# Mutations in a nanobody against Galdieria LAMTOR5

A loop tryptophan was the most distinctive residue of the site examined on the target, late endosomal/lysosomal adaptor and MAPK and MTOR activator 5 (LAMTOR5) from Galdieria. All structures and binding effects described here were predicted by a model, and none was observed in an experiment.

Target sequence: MENSIAKVLEQLANEPKVKGFLVTDWEGLCIASRGVAPSQSAGWITSLAEASLMLRKDMKTENKDPPFIQVDLDKYVVAVRPMESVILAVYRETDGKQ

Starting nanobody (VHH) sequence: QVQLQESGGGLVQPGGSLRLSCAASGSLRSFLLVGWYRQPPGKQREWVATIFRSGNIFYADSVKGRFAISRDNAKNTVYLQMNDLKPEDTAVYYCNAMSYYEDSWGQGTQVTVSS

Backbone model:
């Protein structure tokens, strides 16, 4: 798991539109934050991931891939990826379109 | 692999209270969430309450303000305090715990609210 998140973070560092990221644990604590991602959002990011797990439970999907959440905040799209040990939120700059 | 065992069900008068317990055979910290569901007679199972590993708690509208979920990590037990019980709360109550991909369910405990 540690190696998996480290590889993902390395790939994110190479993406030009990625302007920040936030990593939380499932207890809601900020493990890491970079760039434009506010560390104080750790609780909100964790709550989004938690709600997504309930939605998956309700739908009884056969796909075991983690839910994926995108929140459009105009200047940024925040992509939230729940993982086994952590939750990754990636802040990507948009092109400004609505 | 982890087993869940509910207890605390029974017969109670309307307006009464019961406390359900869900004991896990292993650490509660291995789960992302633990919660309660219920199946009323002749109806489908419905969600009641959930406590997440973070401590965040959610309730179904029908029980909000009357039921309280809590946990004791040292005892590997989750509780459901049920107050102001009504006949429509009559159901088999199930404990549920979820790790990342897998659900675990208990055997259920009967709660009957009747005069």
């Amino acid at each position: 798991m540690e190696n998996s998140i480290a590889k993902v973070l390395e790939q994110l560092a190479n993406e030009p539109k990625v302007k920040g990221f936030l990593v939380t644990d499932w207890e809601g604590l900020c493990i890491a934050s970079r760039g434009v991602a506010p560390s104080q959002s750790a609780g909100w990011i964790t709550s989004l991931a938690e709600a997504s797990l309930m939605l998956r439970k309700d739908m009884k999907t056969e796909n075991k891939d983690p839910p994926f959440i995108q929140v459009d905040l105009d200047k940024y799209v925040v992509a939230v990826r729940p993982m086994e040990s952590v939750i990754l939120a990636v802040y990507r700059e948009t092109d400004g379109k609505q | 692999q982890v087993q869940l065992q509910e207890s605390g069900g029974g017969l109670v008068q309307p307006g009464g209270s019961l406390r359900l317990s869900c004991a896990a055979s292993g650490s509660l910290r291995s789960f992302l969430l633990v919660g309660w569901y219920r199946q009323p007679p002749g109806k489908q199972r419905e969600w009641v309450a959930t406590i997440f590993r973070s401590g965040n708690i959610f309730y179904a509208d029908s029980v909000k303000g009357r039921f309280a979920i809590s946990r004791d990590n040292a005892k590997n037990t989750v509780y459901l305090q049920m107050n102001d019980l009504k006949p429509e709360d009559t159901a088999v109550y199930y404990c549920n715990a979820m790790s990342y991909y897998e659900d675990s369910w208990g055997q259920g405990t009967q709660v009957t609210v009747s005069s």

Residues were numbered sequentially along each chain, without an antibody numbering scheme. Besides the tryptophan, W26, and its neighbour E27, the target offered a helical face (S47, E50, L53, M54, R56 and K57) and a patch formed by P66, P82, M83 and E84. All mutations were in the binder, and each mutant was made from the running best, initially the starting design.

(1) Y100L and D103E altered CDR3, where Y100 had rested against target P66, M83 and E84, and D103 had formed a salt bridge with target K57. After these mutations, the binder showed a large predicted loss in affinity relative to the running best. It could not be placed reliably on the target. Glutamate kept the charge, so its extra length may have disturbed the salt bridge, but neither mutation was tested alone.

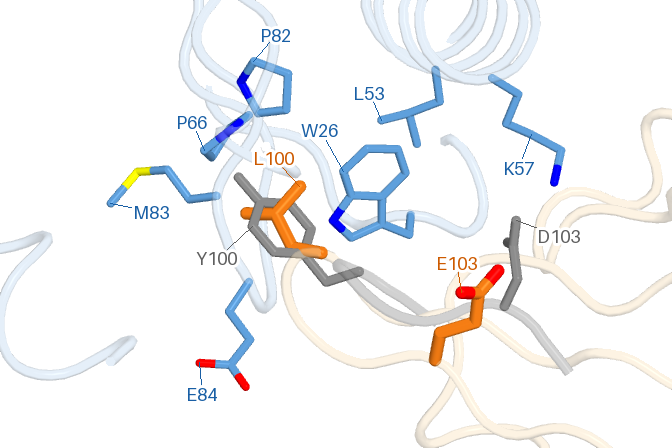
Y100L and D103E, with old side chains in gray, new ones in orange, and target residues including K57, P66, M83 and E84 in blue. These views use one predicted model apiece and draw its polar contacts as dashes; the text follows the consensus of the predictions, so the two can differ.

(2) S54F in CDR2 was combined with Y100P and D103R. S54 had shared a backbone hydrogen bond with target W26, touched target E27 and hydrogen-bonded to target E50, while Y100 and D103 had met the target's P66 patch and K57. Predicted binding deteriorated sharply, and no dependable complex emerged. A bulky ring in a polar niche, a constrained backbone and a positive charge facing lysine were all plausible causes.

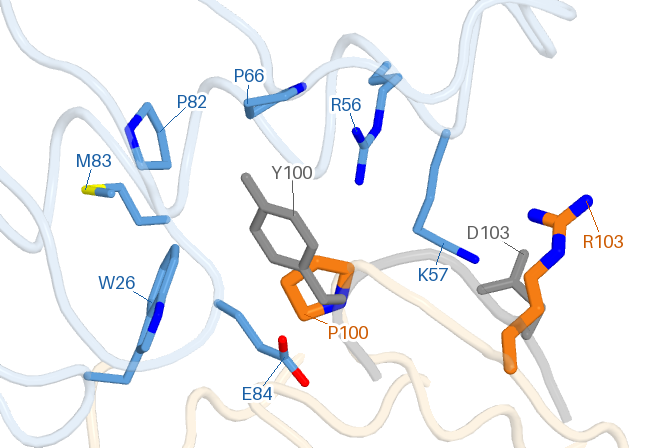
Y100P and D103R, laid onto the earlier design's pose, near target K57, P66, M83 and E84.

(3) S54R, N96E and Y100R replaced the serine bonded to target W26 and E50, a CDR3 asparagine hydrogen-bonded to target K57, and the tyrosine on target P66. In this model, the mutations appeared to leave the binder far worse at binding. Its position was uncertain. The new charges looked complementary to the nearby target residues, so the longer side chains may simply have lacked room.

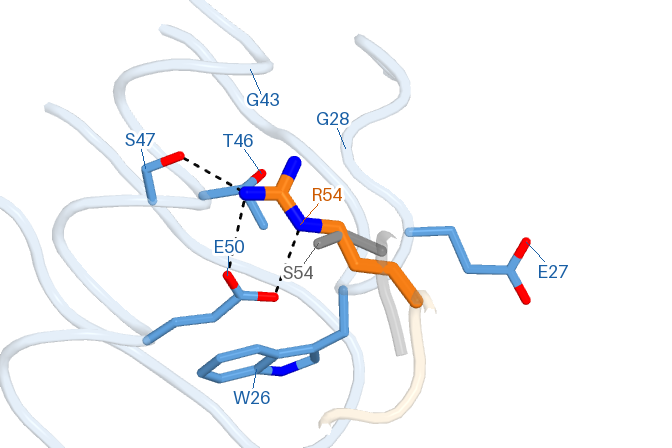
S54R among target W26, E27, T46, S47 and E50.

(4) F52N and N56K changed the part of CDR2 facing the helix. F52 had lain on target E50 and M54, and N56 had hydrogen-bonded to target S47 and E50. After the pair, computed affinity fell far below that of the running best, with no trustworthy binding geometry. Loss of the aromatic surface, of the short hydrogen-bonding amide, or of both could have been responsible.

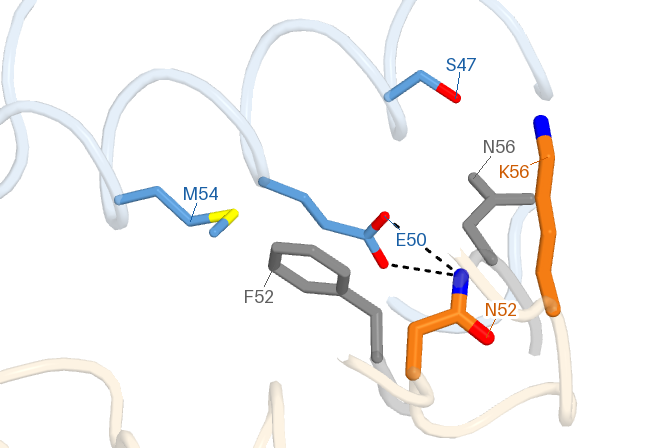
F52N and N56K beside target S47, E50 and M54.

(5) L33H replaced a CDR1 leucine that had grazed target M54 and K57, and Y100S replaced the ring on target P66, M83 and E84. Modelled binding deteriorated greatly versus the running best, and the new contacts could not be assigned. Serine probably covered too little of this largely nonpolar patch, although the histidine may also have contributed.

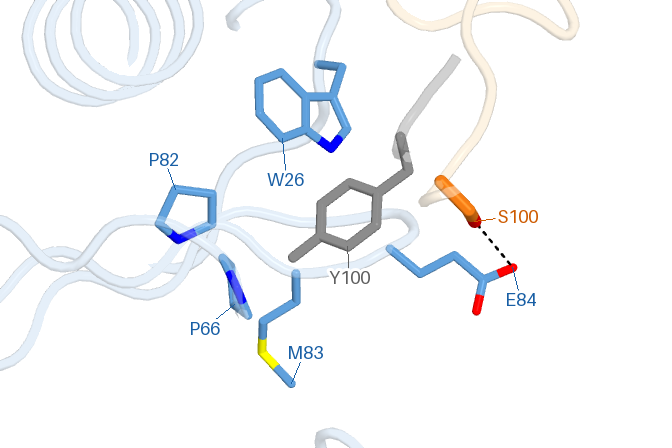
Y100S with target W26, P66, P82, M83 and E84.

(6) L32K, Y100L and E102G were made together. L32 in CDR1 had touched target W26 and L53, Y100 had covered the target's P66 patch, and E102 had lacked a steady partner. In this model, they appeared to leave the binder better at binding, and all three were carried forward. K32 kept the leucine's contacts and reached target E84 with a salt bridge and a hydrogen bond to its backbone. L100 lay against target P66, P82, M83 and E84, and the backbones of S99 and L100 bonded to target R56, which G102 just brushed. L33 settled on target M54 and Y101 on target P66, whereas W47 left target M54 and N96 lost its bond to target K57. Lysine seemed suited to a spot offering nonpolar surface for its stem and an acid for its tip, and glycine may have let CDR3 resettle, but the contributions were not separated.

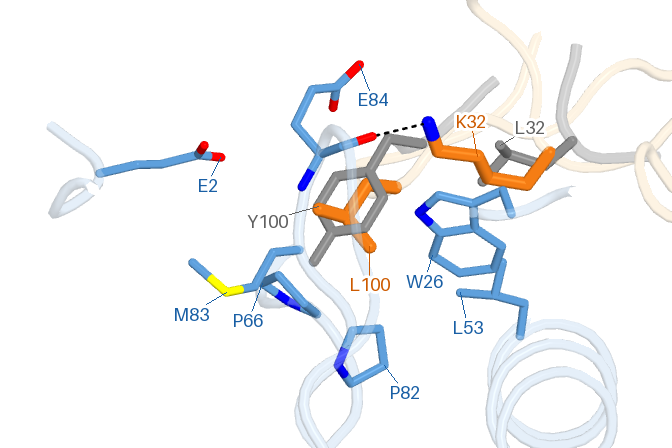
Y100L and L32K among target W26, L53, P66, P82, M83 and E84.

(7) S54D alone replaced the serine that had contacted target W26, E27 and E50. After this mutation, the binder was predicted to suffer a large loss in affinity. No reliable arrangement was found. The likely reason was repulsion, since a carboxylate would have sat near two target glutamates in place of a hydroxyl able to donate a hydrogen bond.

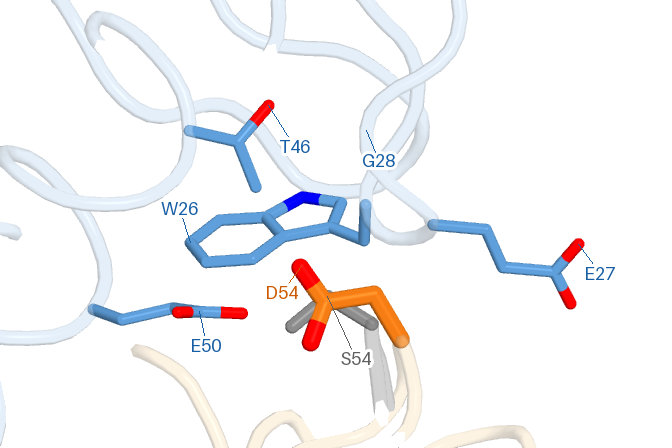
S54D, laid onto the earlier design's pose, near target W26, E27, T46 and E50.

(8) K32W and Y101D replaced the lysine spanning target W26, L53 and E84 and the tyrosine resting on target P66. Predicted binding weakened severely, leaving the complex poorly defined. Tryptophan could not supply the salt bridge, and aspartate offered little surface to a proline ring, so either change may have been costly.

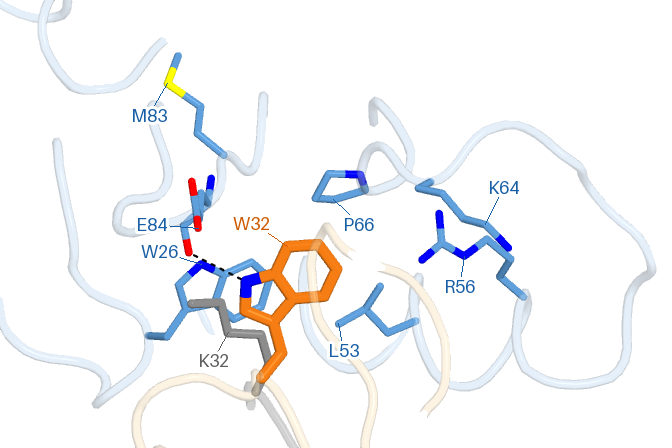
K32W with target W26, L53, M83 and E84.

(9) F52W and L100F enlarged the side chain on target E50 and M54 and the one on the target's P66 patch. In this model, they appeared to make the binder much poorer at binding, and it found no convincing placement. Crowding of the helix by the indole was one possible explanation, though the pairing left the cause open.

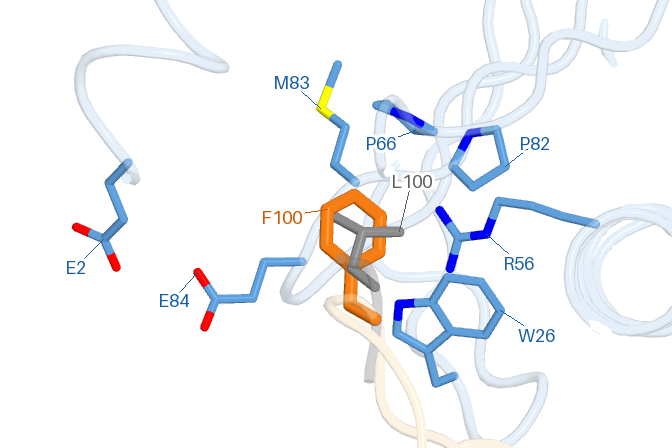
L100F among target W26, R56, P66, P82, M83 and E84.

(10) K32R kept the positive charge of the residue that had lain along target W26 and L53 and paired with target E84. After K32R, the binder showed a large loss in computed affinity relative to the running best. Arginine nevertheless retained those interactions and added packing against target E84, and the S54 backbone gained a bond to target E50. The contacts did not explain the result.

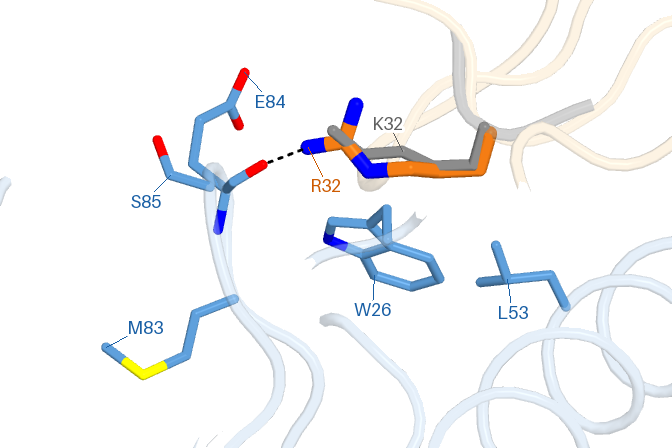
K32R beside target W26, L53, M83, E84 and S85.

(11) Y101E replaced the CDR3 ring that had leaned on target P66. Modelled binding deteriorated versus the running best. E101 only skimmed target K64. L100 exchanged target E84 for target W26 and L53, and N96 regained its hydrogen bond to target K57. These gains apparently did not make up for the favourable packing of an aromatic ring against proline.

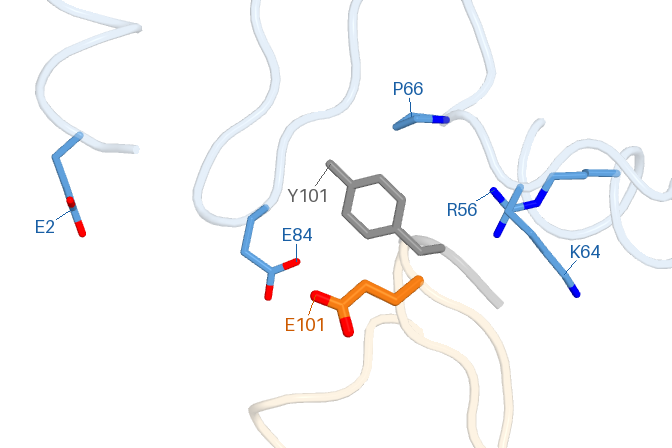
Y101E near target R56, K64 and P66.

(12) L33R, L100V and G102I altered residues that had, respectively, touched target M54, occupied the target's P66 patch and brushed target R56. In this model, they appeared to leave the binder far worse at binding, with no well-defined interface. Arginine may have been repelled by target K57, and the two β-branched residues may have hindered the CDR3 backbone from meeting target R56.

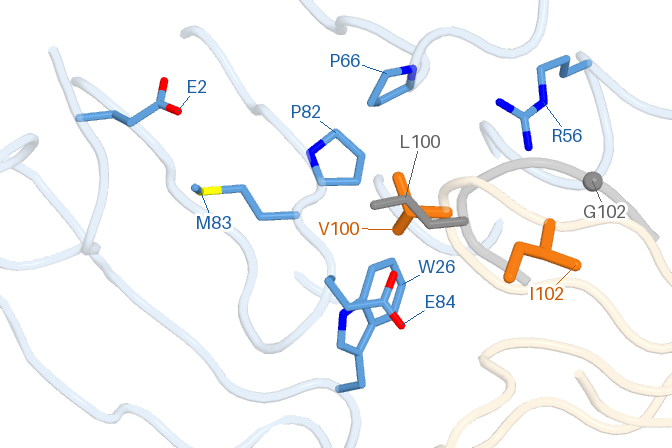
L100V and G102I with target R56, P66, P82, M83 and E84.

(13) F52L removed the ring on target E50 and M54, and S99D changed a residue whose backbone had bonded to target R56. After these mutations, predicted affinity dropped steeply, and the binder's orientation was unresolved. Leucine may have covered the helix less well than phenylalanine, but an effect of the added charge in CDR3 could not be excluded.

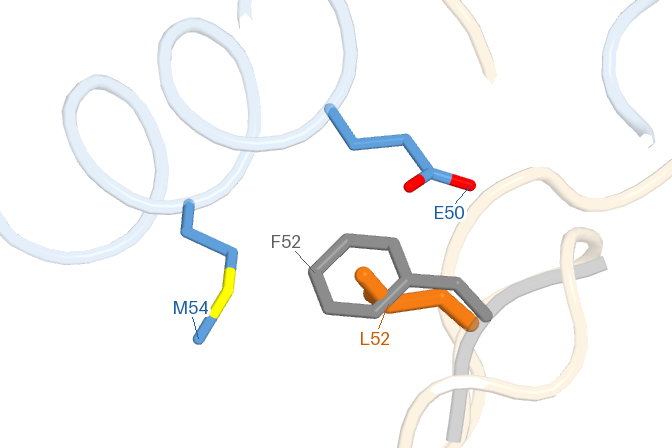
F52L beside target E50 and M54.

(14) L33G removed a CDR1 side chain that had packed against target M54. Predicted binding improved over the running best, and the mutation was carried forward. G33 made no lasting contact, but framework W47 returned to target M54, while M98 parted from target K57. As the only change, the glycine accounted for the gain, perhaps by making room for the target methionine to settle against the framework tryptophan.

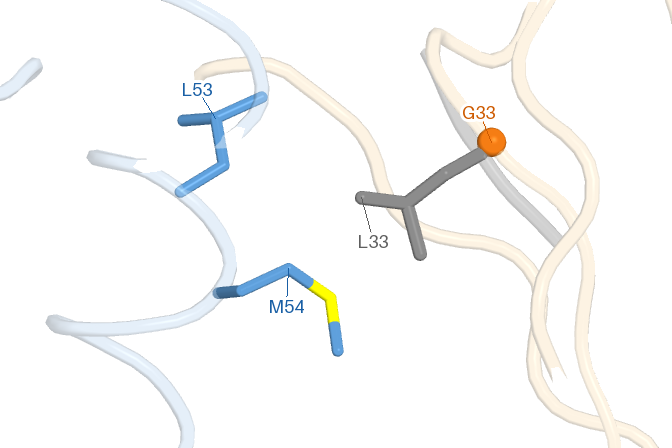
L33G with target L53 and M54.

(15) L100Q replaced the leucine that had touched target P66, P82, M83 and E84 and bonded through its backbone to target R56. In this model, it appeared to leave the binder much worse at binding. Q100 kept only target P66 and E84, and both it and S99 lost their bonds to target R56. K32 shifted its packing from target L53 to target E84, and R53 gained packing on target E27. The polar amide probably matched the proline and methionine surfaces poorly, unseating the adjacent backbone.

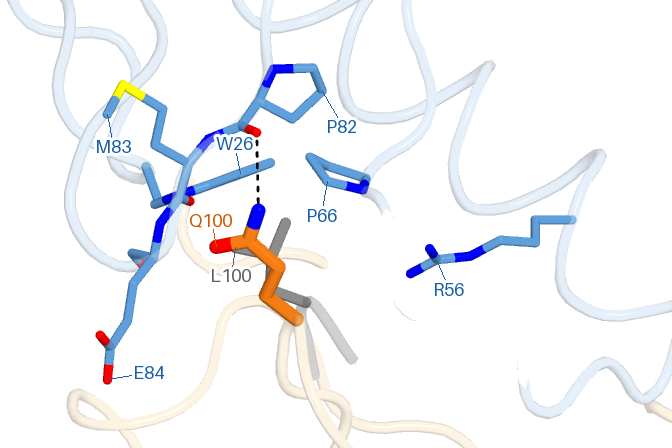
L100Q among target R56, P66, P82, M83 and E84.

(16) M98I, L100R and G102D changed CDR3 residues that had lain on target L53, filled the target's P66 patch and lightly touched target R56. After these mutations, the binder showed a predicted loss in affinity. I98 scarcely reached target L53, and neither R100 nor D102 held a contact. S99 lost target R56, K32 lost target L53 and Y37 lost target K57, although F52 picked up target L53 and W47 target K57. Partial release of CDR3 seemed the likely cause, with no single mutation isolated.

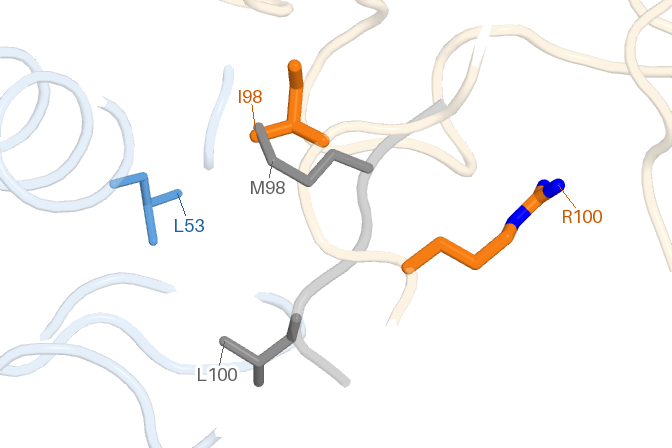
L100R and M98I near target L53, with the old binder laid onto the new pose.

(17) F52V, L100F and D103T altered the ring on target E50 and M54, the leucine on the target's P66 patch and the aspartate paired with target K57. Computed binding declined versus the running best. V52 reached only target E50, and T103 had no steady partner. F100 kept the leucine's contacts and added target W26, suggesting that this ring could fit. However, the K32 salt bridge to target E84 and the S54 backbone bond to target W26 disappeared. New bonds from Y37 to target D58 and from the S54 backbone to target E50 apparently did not offset the losses.

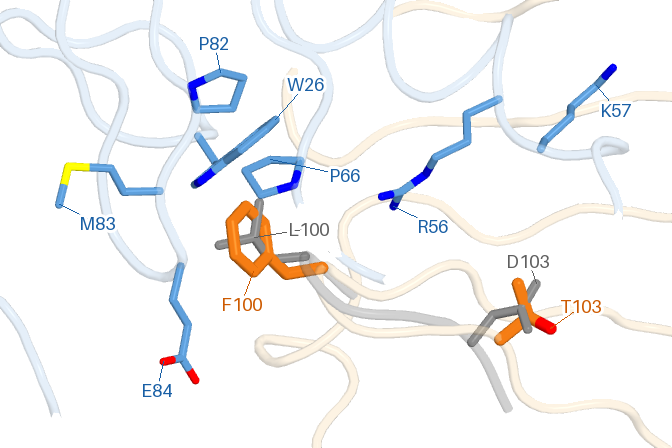
L100F and D103T with target W26, R56, K57, P66, M83 and E84.

(18) S30F replaced a CDR1 serine with no regular contact, and S99L replaced the serine whose backbone had bonded to target R56. In this model, they appeared to leave the binder better at binding, and both were carried forward. F30 lay against target E84, and L99 kept the backbone bond. The G102 backbone also bonded to target R56, Y101 reached target D65, and N96 touched target K57. The ring may have extended the interface while the leucine helped to shape CDR3, but their shares were unknown.

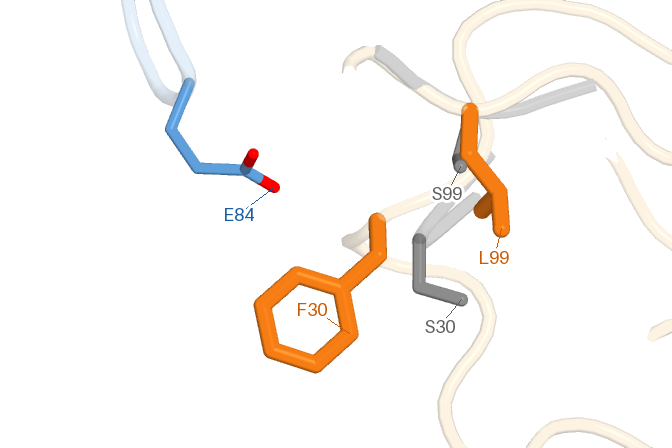
S99L and S30F with target E84.

(19) R29S and F31V changed CDR1 residues without steady contacts, and R53L replaced a CDR2 arginine that had rested on target W26 and formed a salt bridge with target E27. After these mutations, predicted affinity was roughly at parity with the running best, which was retained. The binder's L53 still touched target W26, S29 grazed target E84, and V31 stayed clear. T50 gained target M54, while N96 lost target K57, Y101 lost target D65 and G102 lost a backbone bond to target K64. The salt bridge seemed dispensable, unless the other changes compensated for it.

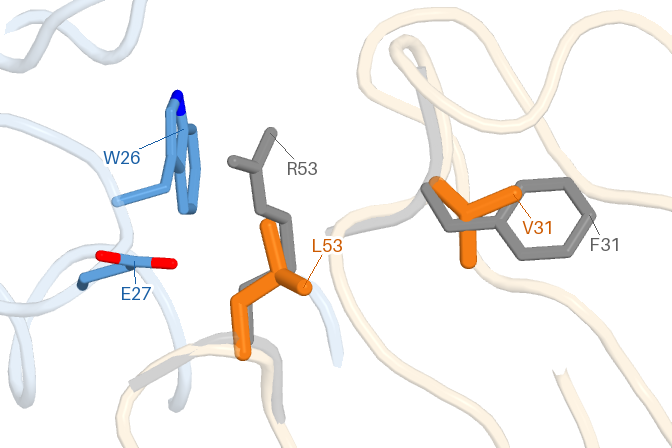
R53L and F31V near target W26 and E27.

The best design overall was mutant 18, which carried S30F, L32K, L33G, S99L, Y100L and E102G. It was predicted to bind far better than the starting design, with a confidently modelled interface.

Final sequence: QVQLQESGGGLVQPGGSLRLSCAASGSLRFFKGVGWYRQPPGKQREWVATIFRSGNIFYADSVKGRFAISRDNAKNTVYLQMNDLKPEDTAVYYCNAMLLYGDSWGQGTQVTVSS

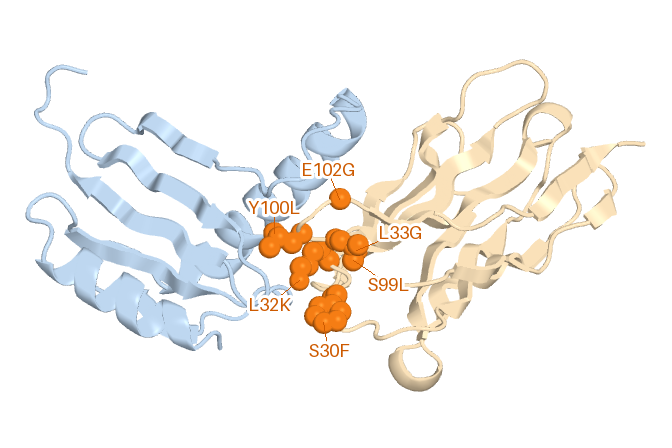
The whole final complex, with the target in pale blue, the binder in pale orange and side chains that differ from the start as orange spheres.

Along the target helix, the predictions favoured F52 over target E50 and M54, with small, neutral hydrogen-bonding side chains at binder positions 54 and 56. They preferred glycine to leucine at position 33, with W47 meeting target M54. Every improved design kept D103 opposite target K57, which in the final complex also lay against the binder's Y37, N96 and W105.

At the target loops, they favoured lysine at binder position 32 to span target W26, L53 and E84, a nonpolar residue such as leucine at 100 for the patch of prolines and methionine, and tyrosine at 101 on target P66. The CDR3 backbone at 99, 100 and 102 supplied hydrogen bonds to target R56, and F30 and L99 were favoured as a pair.

The clearest binder changes to avoid, each predicted to weaken binding on its own, were aspartate at 54, glutamate at 101, glutamine at 100 and even the conservative arginine at 32. Replacing F52, N56 or D103 was also disfavoured, although that evidence came only from combined mutations.